A protein surface that mixes exposed hydrocarbon with charged groups asks a binder to cover the greasy parts without stranding a charge. This site on phospholipase A2 from Engystomops pustulosus posed that problem to a 71-residue helical minibinder. Every structure and outcome here came from computational prediction, and none from an assay.

Target sequence: MFSCLLLLLSLVSVEASGGYPRRFSTMVHEVLNRPLIQYVFYGCQCGWIFGSQIVDEIDRCCLEHRCCQAPIKTDQCKPDTTSYYYTYRNGTLTCDDEDESSCARRSCECDRTAVLCFQRYNYSEVYAKYLNRNKCSGRRPSCPEV

Starting binder: MTAEEFAKLFEKYKERMAKIVEGGVDTEEEVEYALDAFEEQFKEAGLNPDQAKILRRAMKEKWRELLAERQ

The predicted pose of the binder on its target:
């Protein structure tokens, strides 16, 4: 009896928590009402063409996102493409994967931090599609040490 | 630009498109946004307008291939 009830609660919890795994692109769309691609080419820290410049706070969010992801990248964990579970309800964003050390959970926490960071600051159109190499130059910033 | 240099540039941007699609960017509107951004880089790489149009068309075909593989 006790085991059957726990199994039923587990099934209900999974279905109530969203049914299907989600990604950073889904989180960005849901929380910010912007497609992910608008951040991919923003400033000098959000894309794959980097420089030493941090042009605004959105760009700093991107640097911090990269630095959050760096220590979890392995052959078995690709944060850029990992799917996970999250809940966004009443302005509260929560990562739902139970194992806090898993690739899914750690990837979600990096993505959550970045999305909440983007939400705090104004998106500046002058830094959209900012891939011109004359605008971003030098070595990309180091990640903070522990 | 030589045909060999153009082919190397094409492979570079095909890889970039694949990473974008892998990351969940899969609508035509979003791909057009990315292609607009890449065209500025084509200019920096020394492609003339005709070469840039050829590369853009080939990349859009690559995107369609990537979407078909996900089905």
């Amino acid at each position: 009896m006790f085991s059957c009830l726990l199994l039923l609660l587990s099934l209900v919890s999974v279905e109530a928590s969203g049914g299907y795994p989600r990604r950073f692109s889904t989180m960005v769309h849901e929380v910010l009402n912007r497609p992910l691609i608008q951040y991919v080419f923003y400033g000098c820290q959000c894309g794959w063409i980097f420089g030493s410049q941090i042009v605004d706070e959105i760009d700093r969010c991107c640097l911090e996102h990269r630095c959050c992801q760096a220590p979890i990248k392995t052959d078995q964990c690709k944060p850029d493409t990992t799917s996970y579970y999250y809940t966004y309800r009443n302005g509260t964003l929560t990562c739902d994967d139970e194992d806090e050390s898993s690739c899914a959970r750690r990837s979600c926490e990096c993505d959550r931090t970045a999305v909440l960071c983007f939400q705090r600051y104004n998106y500046s159109e002058v830094y959209a599609k900012y891939l011109n190499r004359n605008k971003c130059s030098g070595r990309r910033p180091s990640c903070p040490e522990v | 630009m030589t045909a060999e240099e153009f082919a190397k540039l094409f492979e570079k941007y095909k890889e970039r498109m694949a990473k974008i699609v892998e990351g969940g960017v899969d609508t035509e509107e979003e791909v057009e946004y990315a292609l607009d951004a890449f065209e500025e880089q084509f200019k920096e790489a020394g492609l003339n307008p005709d070469q840039a149009k050829i590369l853009r068309r080939a990349m859009k075909e690559k995107w369609r291939e990537l979407l078909a593989e996900r089905q």

The binder's first two helices faced the target's helical I37 and F41 and its loop residue W48, with the target's R23 and K129 supplying positive charge nearby. This design was the initial running best.

Variant R to K at position 16, in helix 1, was annotated as preserving predicted affinity. Both side chains lay against the target's W48, suggesting that lysine's hydrocarbon stem served as well as arginine's. The mutation was not kept.

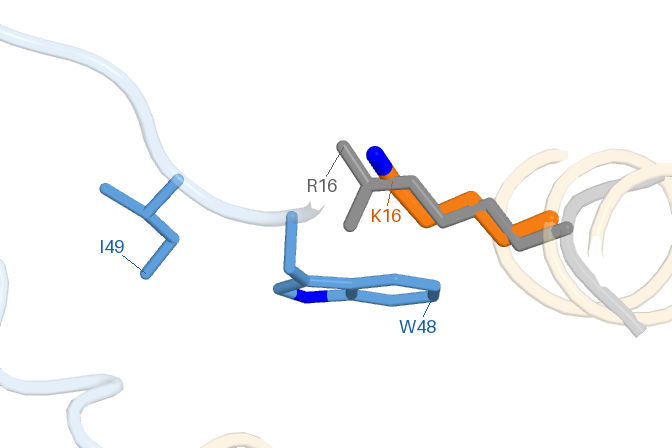
R to K at position 16 beside the target's W48 and I49, with the old side chain gray, the new one orange and target residues blue. These views use one predicted model apiece and draw its polar contacts as dashes; some don't hold up in repeat predictions, and the text doesn't count them.

The variant with E to R at position 22 and A to T at position 37 was predicted to bind worse. Arginine still touched the target's T81, but the backbone hydrogen bond to its R23 disappeared. Threonine, in helix 2, stayed against the target's F41 and K129. Hydrogen bonds gained elsewhere did not compensate, and neither mutation could be blamed alone.

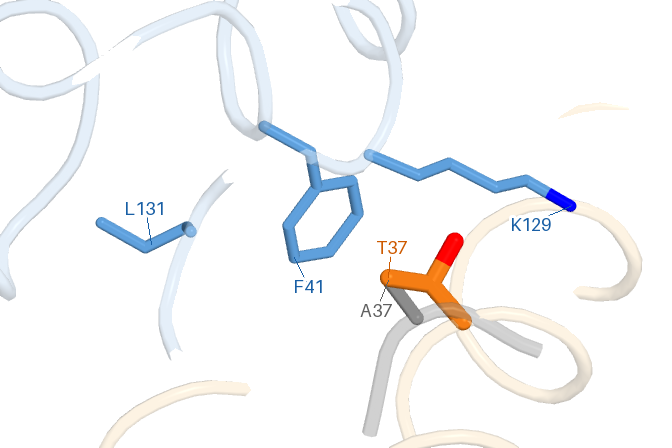
A to T at position 37, with the target's F41, K129 and L131.

In silico, I to V at position 20 with E to D at position 44 sharply lowered affinity, leaving no reliable pose. The binder's I20 had touched the target's I37 and W48, while its E44 had hydrogen-bonded to N132. Each replacement was one carbon shorter, so either may have fallen short of its partners.

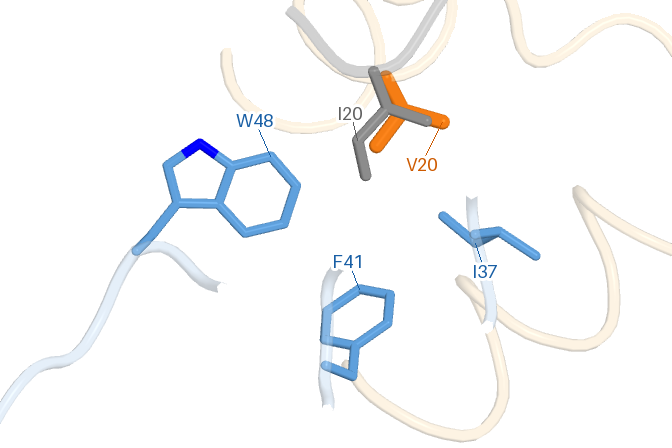
I to V at position 20, with the target's I37, F41 and W48.

Introduced together, D to W at position 36 and R to E at position 70 were a large setback for predicted binding, and the complex became uncertain. The first removed a salt bridge to the target's K129. The second, in helix 3, reversed a positive charge near the target's R23, which seemed chemically helpful, but their effects could not be separated.

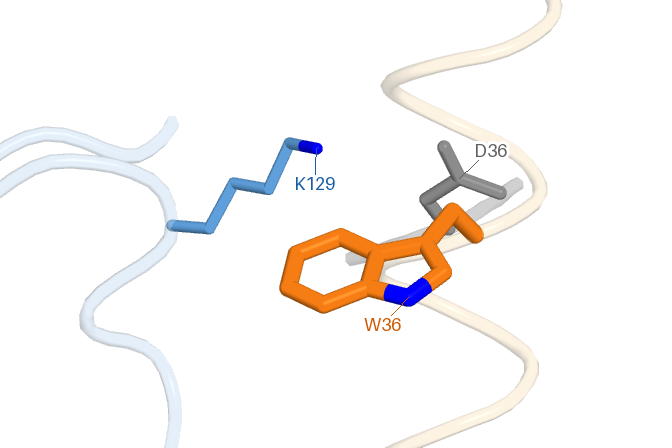
D to W at position 36, laid onto the earlier pose beside the target's K129.

Carrying A to G at position 37, the binder was greatly impaired in modelled binding and had no dependable placement. Glycine removed the methyl group that had met the target's F41 and K129, and may also have loosened helix 2.

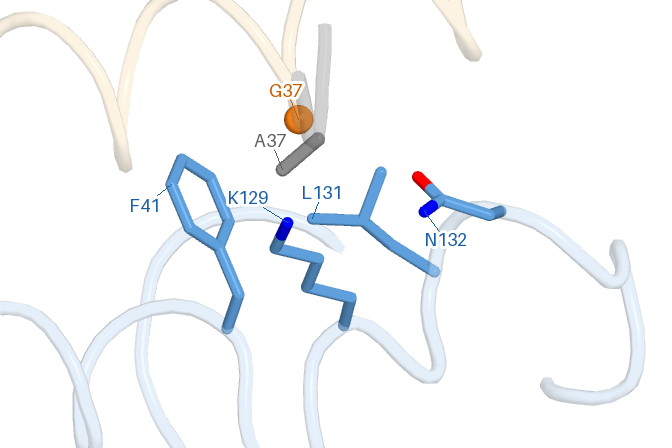
A to G at position 37, with the target's F41, K129, L131 and N132.

Variant E to T at position 22 with Y to L at position 33 was annotated as strongly lowering predicted affinity, with no trustworthy pose. The binder's E22 had engaged the target's R23 and T81, and its Y33, in helix 2, had spanned I37, Q38, F41 and K129. Leucine may have covered too little, though threonine could also have contributed.

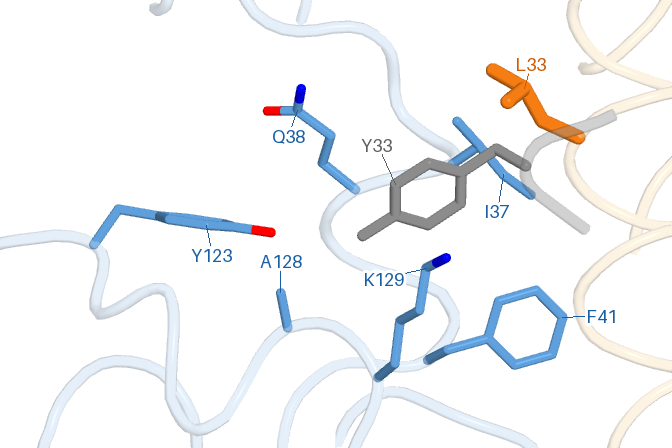
Y to L at position 33, with the target's I37, Q38, F41, Y123, A128 and K129.

The variant with E to K at position 30 probably bound far worse, according to a prediction that could not settle on a pose. This helix 2 glutamate had rested against the target's P35 and I37. Those contacts alone did not explain why reversing its charge cost so much.

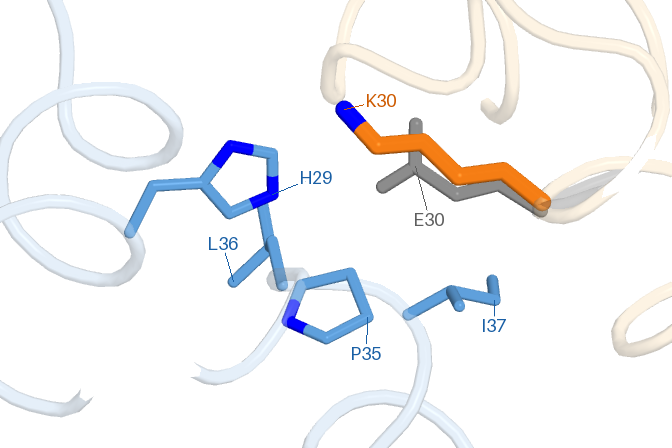
E to K at position 30, laid onto the earlier pose near the target's H29, P35, L36 and I37.

In silico, Y to D at position 33 reduced affinity steeply and left the docking unresolved. A short, charged side chain presumably could not replace a broad ring against the target's I37 and F41, even with its K129 nearby.

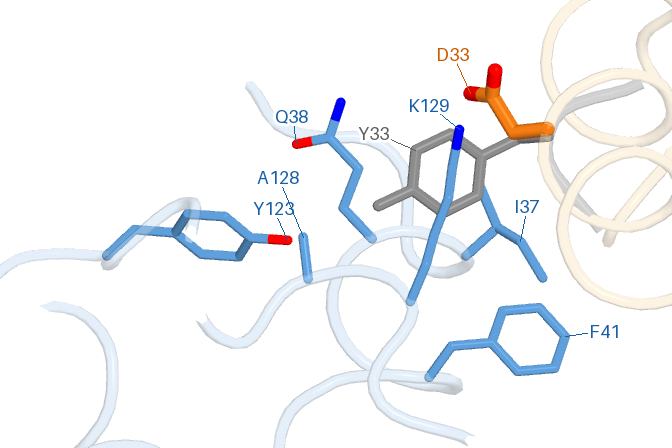
Y to D at position 33, laid onto the earlier pose near the target's I37, Q38, F41 and K129.

Introduced as a pair in helix 2, A to N at position 34 and F to Y at position 38 were a severe setback for computed binding, yielding no credible complex. Alanine had touched the target's I37 and F41, and phenylalanine its F41 and W48. Both mutations added bulk and polarity at a greasy patch, and either could have been responsible.

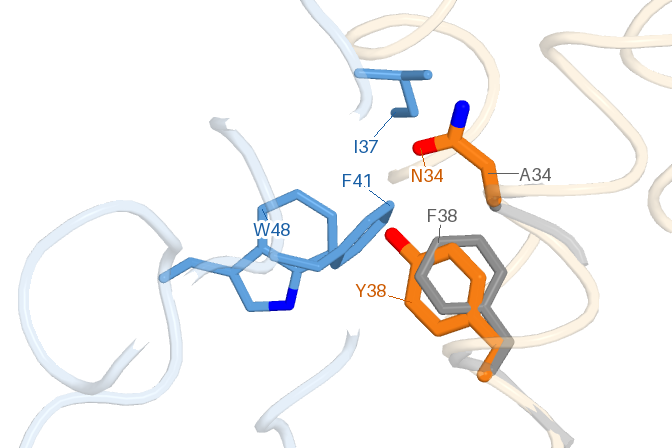
A to N at position 34 and F to Y at position 38, laid onto the earlier pose near the target's I37, F41 and W48.

Carrying R to Y at position 16 and Y to E at position 33, the binder was heavily impaired in predicted binding and could not be placed with confidence. One mutation altered a contact with the target's W48, while the other again removed the ring against its I37 and F41. The earlier aspartate result made position 33 the likelier cause.

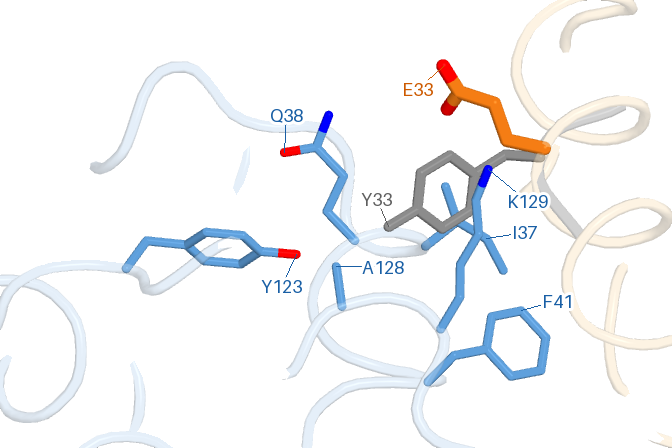
Y to E at position 33, laid onto the earlier pose near the target's I37, Q38, F41 and K129.

Variant F to W at position 38 was annotated as enhancing predicted affinity and became the running best. Tryptophan kept the contact with the target's F41 but lost the one with W48. The larger ring may have covered F41 better, although the contacts themselves did not account for the gain.

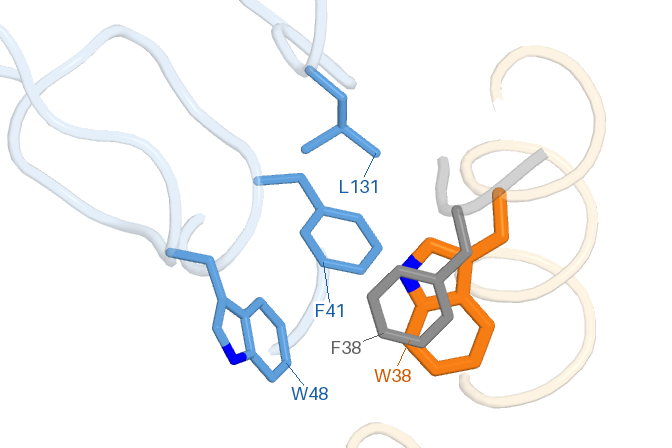
F to W at position 38, with the target's F41, W48 and L131.

The variant with Q to V at position 41, in helix 2, was expected to bind about as well as the running best. Both side chains touched the target's L131, so the amide seemed dispensable. Glutamine was retained.

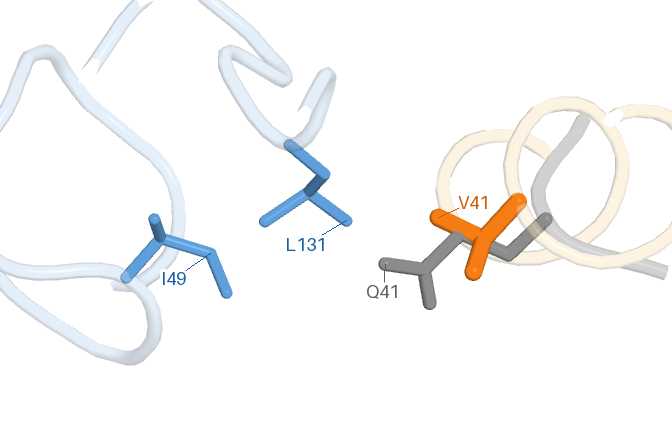
Q to V at position 41, with the target's I49 and L131.

In silico, Y in place of R at position 16, now on its own, left affinity essentially unaltered and was not adopted. Tyrosine still met the target's W48, which gained the binder's W38 as a neighbor and lost its K19. This strengthened the suspicion that position 33 had caused the earlier pair's loss.

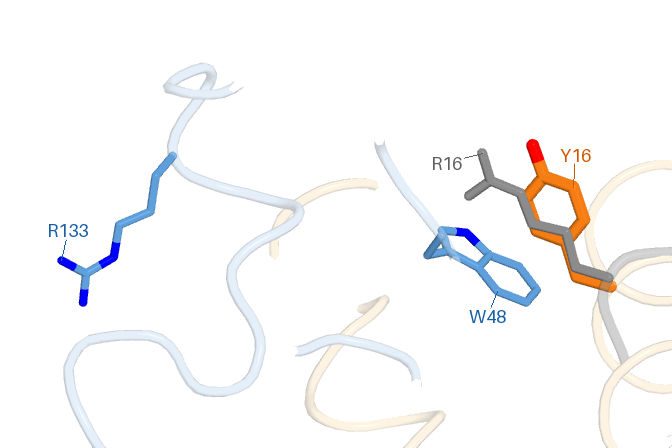
R to Y at position 16, with the target's W48 and R133.

Introduced into the running best, A to I at position 37 was a major setback for modelled binding. Isoleucine kept the target's F41 and traded K129 for L131, while the binder's R16, V25 and Q41 lost their holds on W48, L36 and L131, respectively. With the glycine and threonine results, this suggested a space suited to just a methyl group.

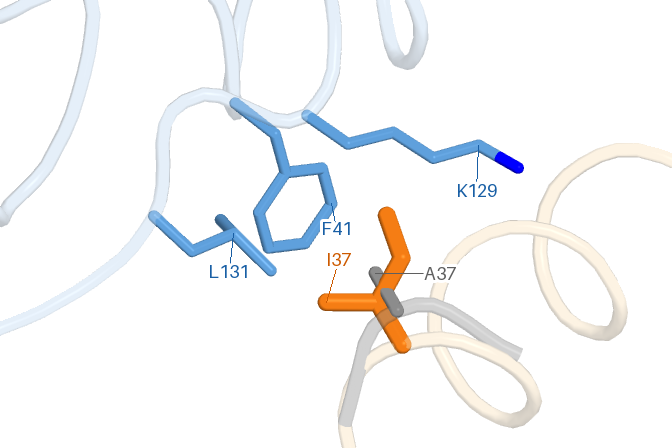
A to I at position 37, with the target's F41, K129 and L131.

Carrying G to M at position 23 and A to E at position 45, the binder was improved in predicted binding and became the running best. Glycine, ending helix 1, had only grazed the target's R23, S25 and L36, whereas methionine reached its V40. The binder's G24 gained a backbone hydrogen bond to the target's S25, and its W38 met W48. Position 45, in helix 2, made no lasting contact either way, so methionine was the more plausible contributor, though it was never tested alone.

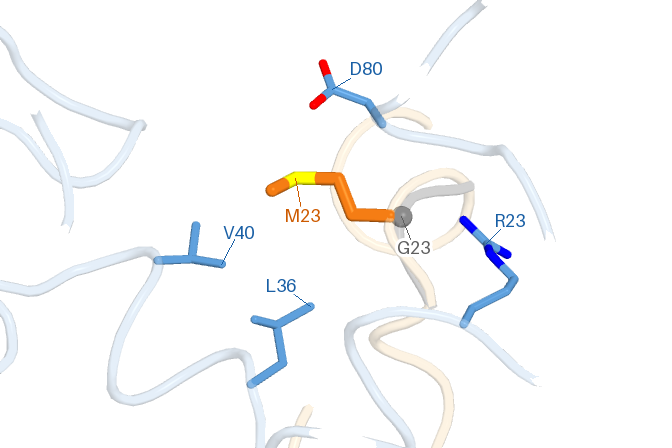
G to M at position 23, with the target's R23, L36, V40 and D80.

Variant A to L at position 34 was annotated as greatly lowering predicted affinity. Leucine still touched the target's I37 and F41, but the binder's K19, G24 and V25 lost their links to W48, S25 and L36, respectively. Like asparagine before it, leucine may have been too large for this space.

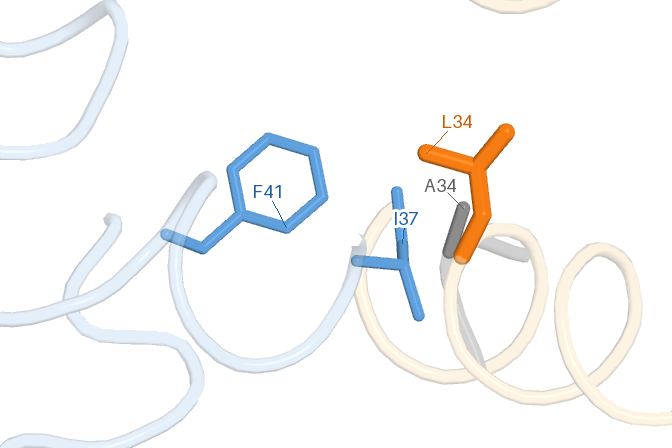
A to L at position 34, with the target's I37 and F41.

The overall best carried M23, W38 and E45, and was predicted to bind far better than the start, with a confidently modelled interface.

Final binder: MTAEEFAKLFEKYKERMAKIVEMGVDTEEEVEYALDAWEEQFKEEGLNPDQAKILRRAMKEKWRELLAERQ

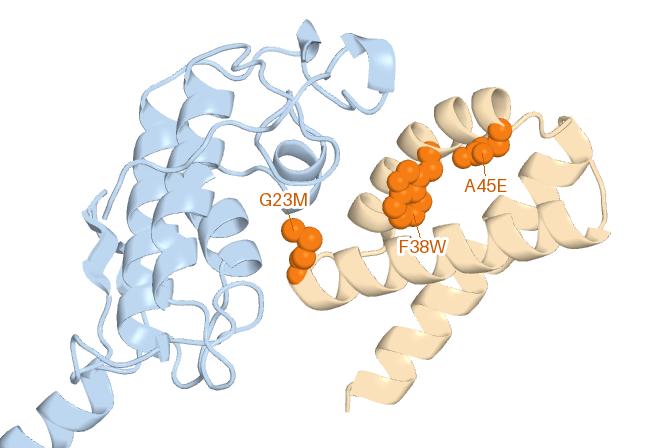
The final complex, with the target pale blue, the binder pale orange and side chains that differ from the start as orange spheres.

The predictions favored a close, largely nonpolar fit over the target's I37, F41 and W48. On the binder, that meant broad aromatics at Y33 and W38, with small alanines at 34 and 37. They also favored keeping E30, which in the final model hydrogen-bonded to the backbone of the target's L36 and I37. Methionine at 23, reaching the target's V40, looked useful, while support for I20, E22, D36 and E44 came only from paired mutations. Positions 16 and 41 tolerated the alternatives tried. The changes to avoid, by these predictions, were extra bulk at 34 or 37, glycine at 37, an acid at 33 and lysine at 30.